A protein surface crowded with arginines poses an awkward chemical problem. Its charges sit on long, flexible, well-hydrated side chains, and a binder has to offer them something better than water. Such was the site on UPF0235 protein DDZ68_16025 from Parvularcula sp., a patch of strands and loops approached here with a 94-residue helical minibinder. Every structure and outcome below was computed, and none was measured in an assay.

Target sequence: MSENVILHVRVSPRARGECVGGASTDANGQQRLTVRVSAPAQDGKANKALCSAVATALGLPKSAVAVTAGEKSRLKTLTIKTPDARGARARIEDLMKVTS

Starting binder: SLIELFLRFVANYLARQPLSRRDKRKGRRILRRQRRRFRRRLRRERVETQKQALDLIQDVHNQVMDDAIEEGMFDPELETAKDNAEELFMQRYQ

The predicted pose of the binder on its target:
């Protein structure tokens, strides 16, 4: 049985390669996982690269991760479909602690 | 205009953040470039509604952020502060 996990991210497009790790606090006090991708934030390729990078970091198939808000924004919301929501949330917390 | 309000909002927001003097100078420079980018876009596009203005603000913000990242202008604190300013503005005026 799969569950949906909500993940808030801050995307840094046009970085060298994809990198998942680190956190920042947005204007509402929400922690956002930092994800660096090589395409512009408003480009559909950036959203695809973002979902792929997050899926890889969580050990999930690419189809498990979708952008569900902020498609044209640097501040995006992802929905993650996983049979192990607790494990995914724990892994996300670890990734947020990574310093770059 | 809503665009002028945005630019002043972001400038004021950045001035109040615990940023270094260097980062505040970079922020002002980036905002001058952003104003020039808005002027260029407004020659080509009719902006008649608040939604159109907000869409243009987001689009130009993203373009300016992409360029500044490529040029290596950002420390993480300035990058975060500028994104947060735009997010807060958009929340207030949507």
């Amino acid at each position: 049985m799969s569950e949906n996990v909500i993940l808030h991210v801050r995307v840094s497009p046009r970085a060298r390669g994809e990198c998942v790790g680190g956190a920042s606090t947005d204007a509402n006090g929400q922690q956002r996982l930092t994800v660096r991708v090589s395409a512009p934030a408003q480009d559909g390729k950036a959203n695809k690269a973002l979902c792929s990078a997050v899926a890889t970091a969580l050990g999930l198939p690419k189809s498990a991760v979708a952008v569900t808000a902020g498609e044209k924004s640097r501040l995006k919301t992802l929905t993650i479909k996983t049979p192990d929501a607790r494990g995914a949330r724990a892994r996300i917390e670890d990734l947020m602690k990574v310093t770059s | 205009s809503l665009i002028e309000l945005f630019l002043r909002f972001v400038a004021n927001y950045l001035a109040r953040q615990p940023l270094s003097r260097r980062d505040k100078r970079k922020g002002r420079r980036i905002l001058r470039r952003q104003r020039r980018r808005f002027r260029r876009r407004l020659r080509r596009e009719r902006v008649e509604t608040q939604k159109q203005a907000l869409d243009l603000i987001q689009d130009v913000h993203n373009q300016v952020m992409d360029d500044a990242i490529e040029e290596g202008m950002f420390d993480p604190e300035l990058e975060t502060a500028k994104d947060n300013a735009e997010e807060l503005f958009m929340q207030r005026y949507q």

The binder met the target with its third and fourth helices. The third lay against the loops bearing target Arg14, Gln42, Lys72 and Arg74. The fourth also reached Arg74, along with target Arg10, Arg32, Leu75 and the stretch from Thr25 to Asn28. This design began as the current lead, against which each variant was compared.

With Asp66Glu in helix 3, the binder was predicted to bind much worse. The aspartate had rested against target Arg14, whereas the longer glutamate lay on Pro13 and Pro40, which offer no charge to pair with. Binder Glu87 also lost its hydrogen bond to the backbone of target Ala27, suggesting that the disturbance spread to helix 4.

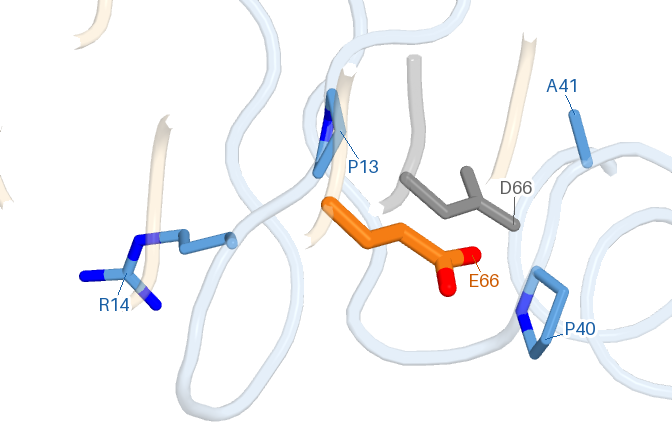
Asp66Glu near target Pro13, Arg14, Pro40 and Ala41, with the old side chain gray, the new one orange and target residues blue. Here and below, any dashes link polar atoms that lie close in one sampled model; the description keeps to bonds found in a majority of the models.

When Asn84Ser was applied to helix 4, computed binding fell sharply. The asparagine had hydrogen-bonded to target Arg10 and the Thr25 backbone while touching Asp26 and Ala27. The variant could not be placed reliably, perhaps because a short hydroxyl cannot bridge those partners as an amide does.

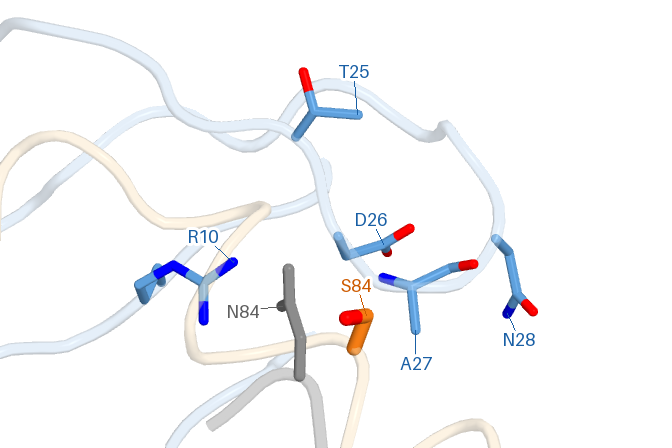
Asn84Ser, laid onto the earlier pose, near target Arg10, Thr25, Asp26 and Ala27.

Introduced into helix 3, Asn62Phe produced a large loss in predicted binding. A hydrogen bond to the backbone of target Lys72 gave way to packing against Pro13, Ala41 and Arg74. The ring found a surface, but that apparently did not repay the lost polar contact.

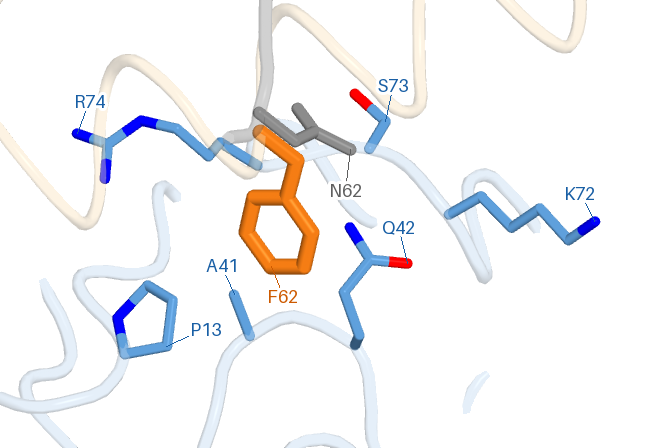
Asn62Phe among target Pro13, Ala41, Lys72 and Arg74.

With Gln58Glu + Glu87Ala, the modelled association deteriorated badly. Gln58 in helix 3 had leaned on target Lys72. Glu87 had touched target Asp26 and Leu75, bonded to the Ala27 backbone and formed a salt bridge with Arg32. Alanine can make neither polar contact, but no dependable pose emerged and the two effects could not be separated.

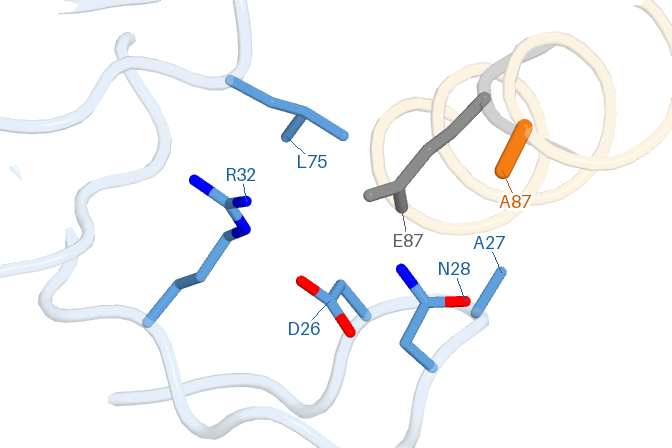
Glu87Ala, laid onto the earlier pose, near target Asp26, Ala27, Arg32 and Leu75.

Predicted affinity after Glu70Phe + Asn84Gln stood far below that of the current lead. Phenylalanine removed the helix 3 acid that had paired with target Arg14, while glutamine lengthened the amide that had fitted between Arg10 and Thr25. Either might have been costly, and the binder's position was too uncertain to say which.

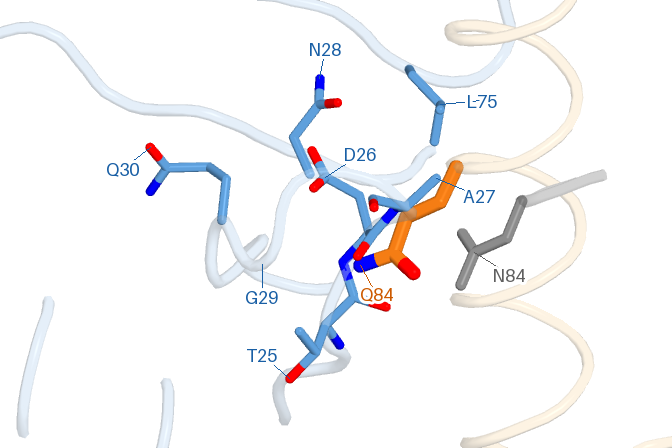
Asn84Gln, laid onto the earlier pose, beside the target stretch from Thr25 to Gln30 and Leu75.

The Gln58Asp + Glu70Asp variant came out far behind in computed affinity. Both helix 3 side chains became shorter and might have fallen short of their respective partners, target Lys72 and Arg14. Without a trustworthy pose, that remained conjecture.

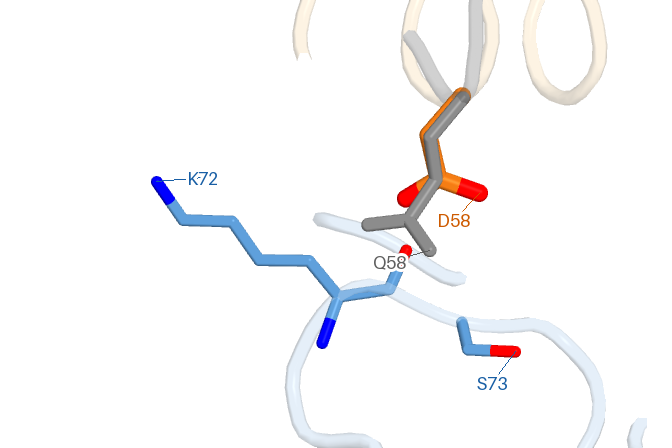
Gln58Asp, laid onto the earlier pose, near target Lys72 and Ser73.

With Asp83Asn in helix 4, the binder was expected to bind much more weakly. The aspartate had formed salt bridges with target Arg10 and Arg74, while the similarly shaped but neutral asparagine held no lasting contact. The binder shifted, Glu79 lost its own bridge to target Arg74, and Glu87 left target Asp26. The charge at position 83 seemed to anchor the helix.

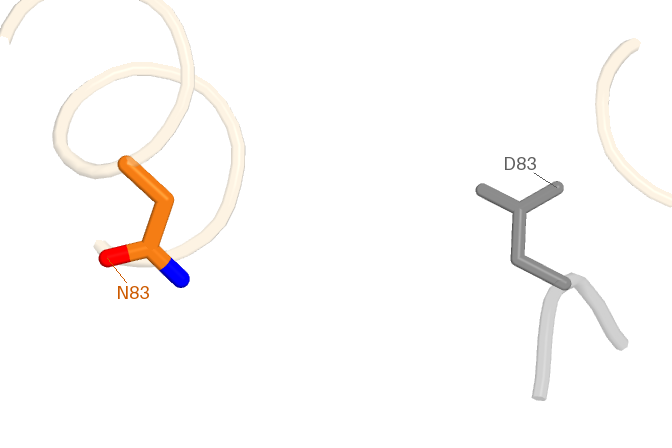
Asp83Asn, with the old binder laid onto the new pose and no target residue close enough to draw.

Applying Leu88Phe to helix 4 sent predicted binding steeply down. The leucine had sat against target Ala27. A larger, rigid ring may have crowded that loop, although the variant gave no clear pose in which to check.

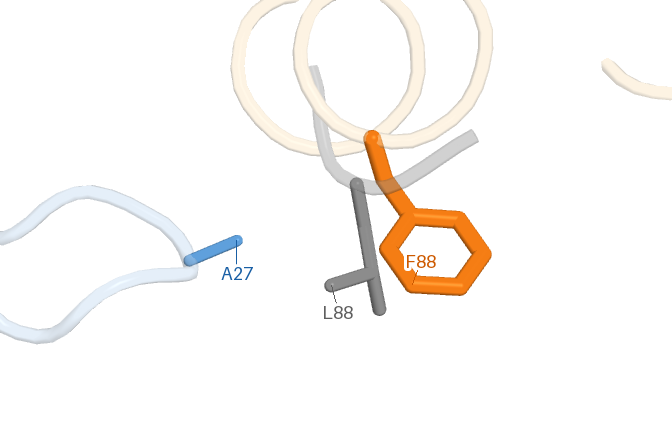
Leu88Phe beside target Ala27.

Introduced together, Gln63Asp + Asp83Gln produced a plain loss in modelled binding. The binder adopted a different pose, in which position 63 of helix 3, previously without a steady partner, just grazed target Gln42 and Arg74. Gln83 kept neither arginine salt bridge. This echoed Asp83Asn, though the contacts did not explain why the loss was milder.

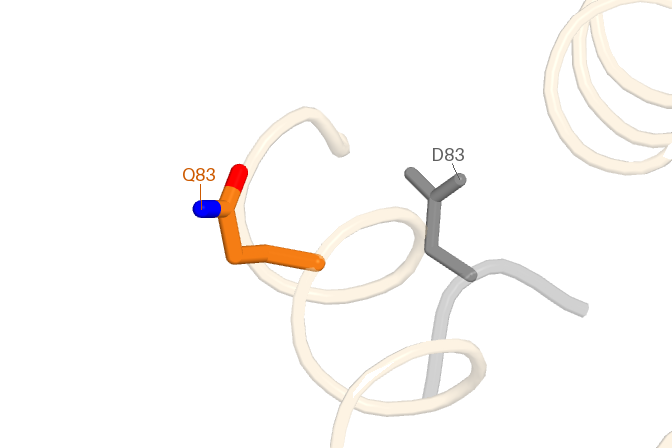
Asp83Gln, with the old binder laid onto the new pose and no target residue within drawing range.

With Asn62Leu + Thr80Asp, the computed association weakened greatly. Leucine could not supply the hydrogen bond to the target Lys72 backbone. In helix 4, aspartate put a charge where threonine had only brushed target Arg10, Ser24 and Thr25. No convincing pose resulted, and neither replacement could be blamed alone.

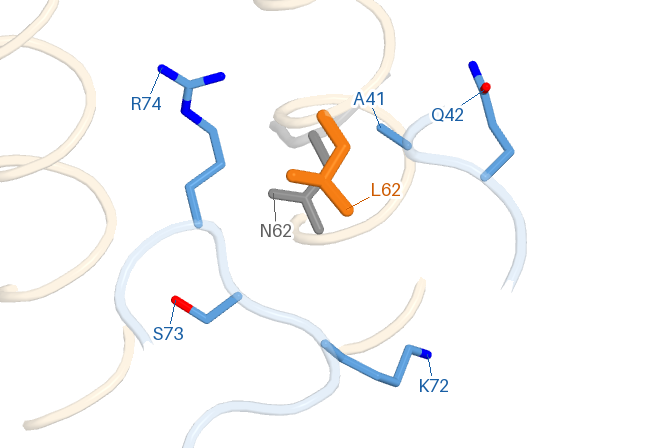
Asn62Leu near target Ala41, Gln42, Lys72 and Arg74.

Expected affinity after Asn62Glu lay far below the current lead's. The glutamate touched target Gln42 and Arg74 and hydrogen-bonded to the Arg74 backbone instead of that of Lys72, while binder Asn84 lost its bond to target Arg10. Asparagine's amide can donate a hydrogen bond, which the side chains of glutamate, leucine and phenylalanine ordinarily cannot, and that may be what this position needed.

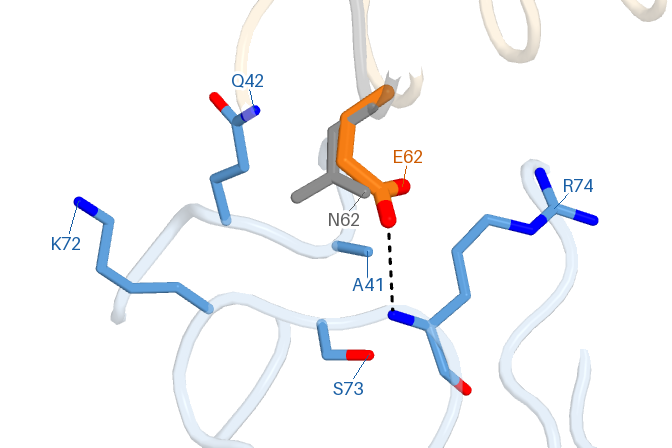
Asn62Glu near target Gln42, Lys72, Ser73 and Arg74.

The Thr80Ser variant finished well behind in predicted affinity, by a large margin, and had no settled pose. Only a methyl group was removed, and the threonine's faint contacts with target Arg10, Ser24 and Thr25 did not account for so big an effect.

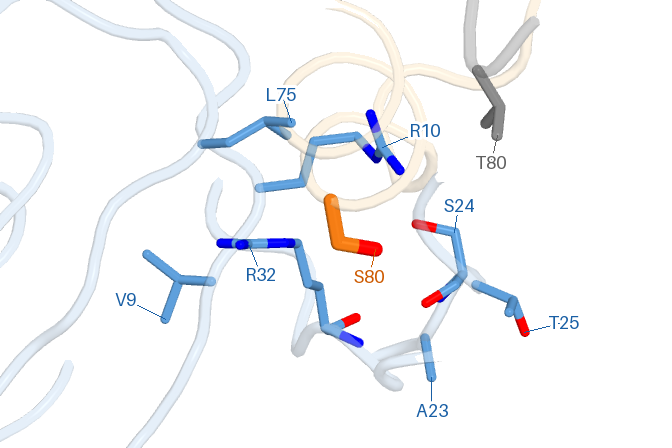
Thr80Ser, laid onto the earlier pose, near target Arg10, Ser24 and Thr25.

With Glu87Gln in helix 4, the binder was predicted to bind much better. The glutamate had paired with target Arg32, but also sat close to the like charge of Asp26. Glutamine gave up the salt bridge and hydrogen-bonded to Asp26, keeping the Ala27 backbone bond and the packing on Leu75. Turning a repulsion into a hydrogen bond apparently outweighed the lost ion pair. This variant became the current lead.

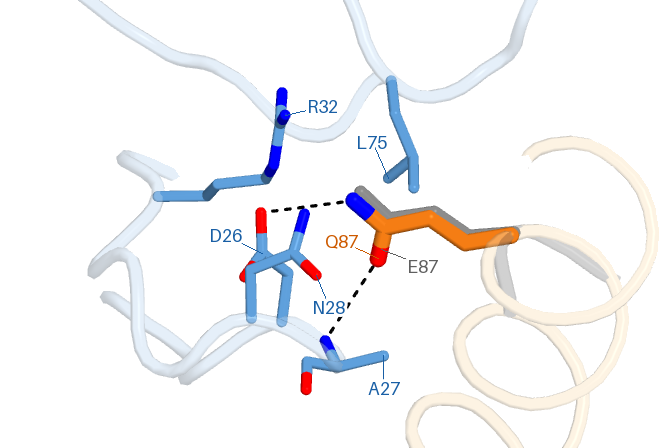
Glu87Gln among target Asp26, Ala27, Arg32 and Leu75.

When Thr80Val was added to that lead, computed binding dropped steeply. The binder took another pose, where valine had no consistent target contact. Serine had kept threonine's hydroxyl and valine its branched shape, so the position may need both, although its light contacts offered little evidence for why.

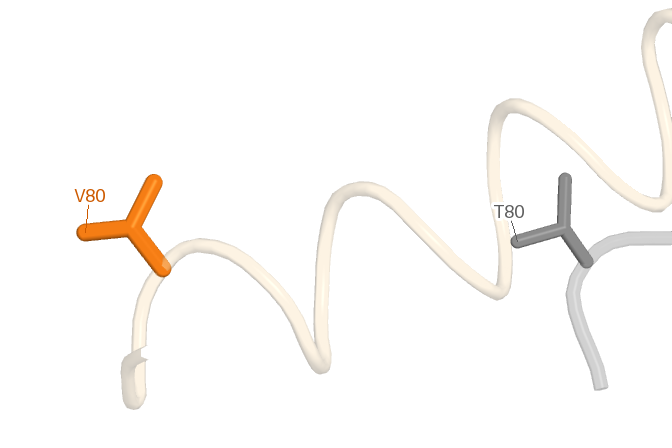
Thr80Val, with the old binder laid onto the new pose and no target residue near enough to draw.

Introduced into helix 3, Gln63Glu + Ile69Ala produced a plain gain in predicted binding. Position 63 had no steady target contact before or after. Ile69 had skimmed target Ser12, Pro13 and Arg74, and alanine instead skimmed Ser12, Arg14, Ala15 and Arg16. Binder Glu70 gained packing and a backbone-to-backbone hydrogen bond with target Arg14, and Thr80 settled against target Arg10, while Gln58 left target Lys72.

The smaller side chain may have let the helix approach the loop, and the added acid may have suited the positive surface, but neither was tested alone. Both joined Gln87 in the current lead.

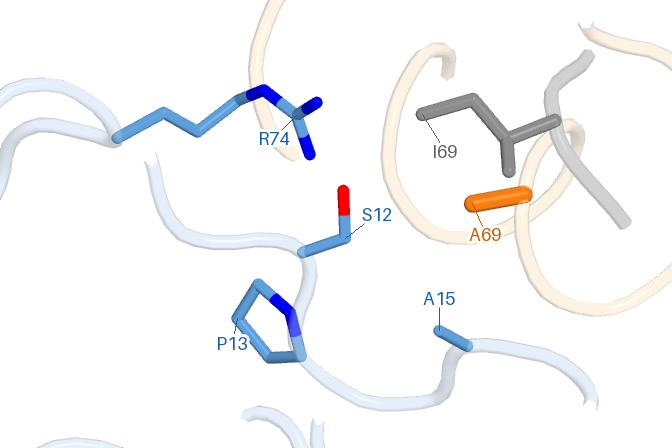
Ile69Ala near target Ser12, Pro13, Ala15 and Arg74.

With Asp23Gln in the binder's helix 2, the modelled association deteriorated severely. Neither side chain made steady contact with the target, yet the pose changed. The contacts did not explain this, though an effect on the binder's own fold or overall charge was possible.

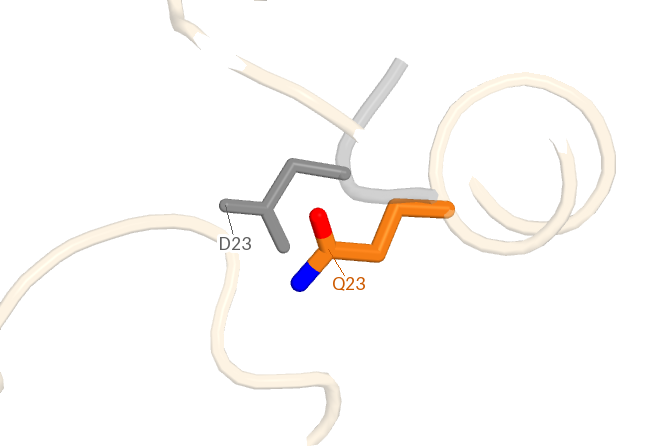
Asp23Gln, with the old binder laid onto the new pose and no target residue close enough to show.

The best design overall carried Gln63Glu + Ile69Ala + Glu87Gln. It had a confidently modelled interface and was predicted to bind far better than the starting binder.

Final binder: SLIELFLRFVANYLARQPLSRRDKRKGRRILRRQRRRFRRRLRRERVETQKQALDLIQDVHNEVMDDAAEEGMFDPELETAKDNAEQLFMQRYQ

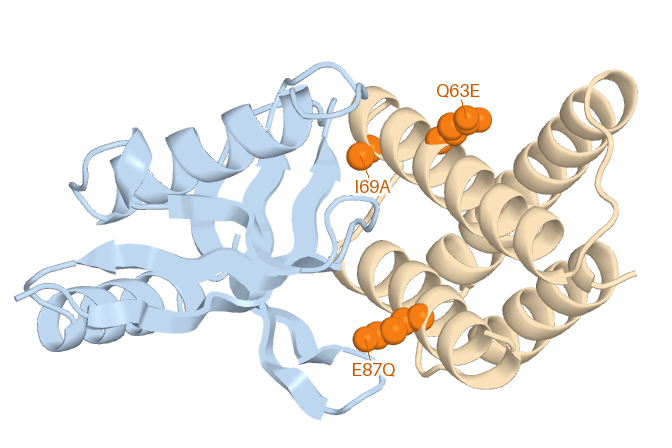
The final complex, with the target pale blue, the binder pale orange and the side chains that differ from the start as orange spheres.

The predictions favored acids facing this target's arginines. In the final design, binder Asp83 paired with target Arg10 and Arg74, Glu79 with Arg36 and Arg74, Asp66 with Arg74, and Asp67 and Glu70 with Arg14. Met65 added packing against target Arg74.

Near the target's backbone and its Asp26, they favored neutral amides: binder Asn62 at Lys72, Asn84 at Arg10 and Thr25, and Gln87 at Asp26 and Ala27. Binder Gln91 extended this row to target Asn28, though it was never varied. Threonine was preferred at binder position 80 and leucine over phenylalanine at 88, while Ala69 and Glu63 were supported only as a pair.

The things to avoid, by these predictions, were an acid beside target Asp26, a neutral residue at binder position 83, a longer acid at 66, and replacements for the asparagines at 62 and 84. Even binder Asp23, away from the interface, was best left alone.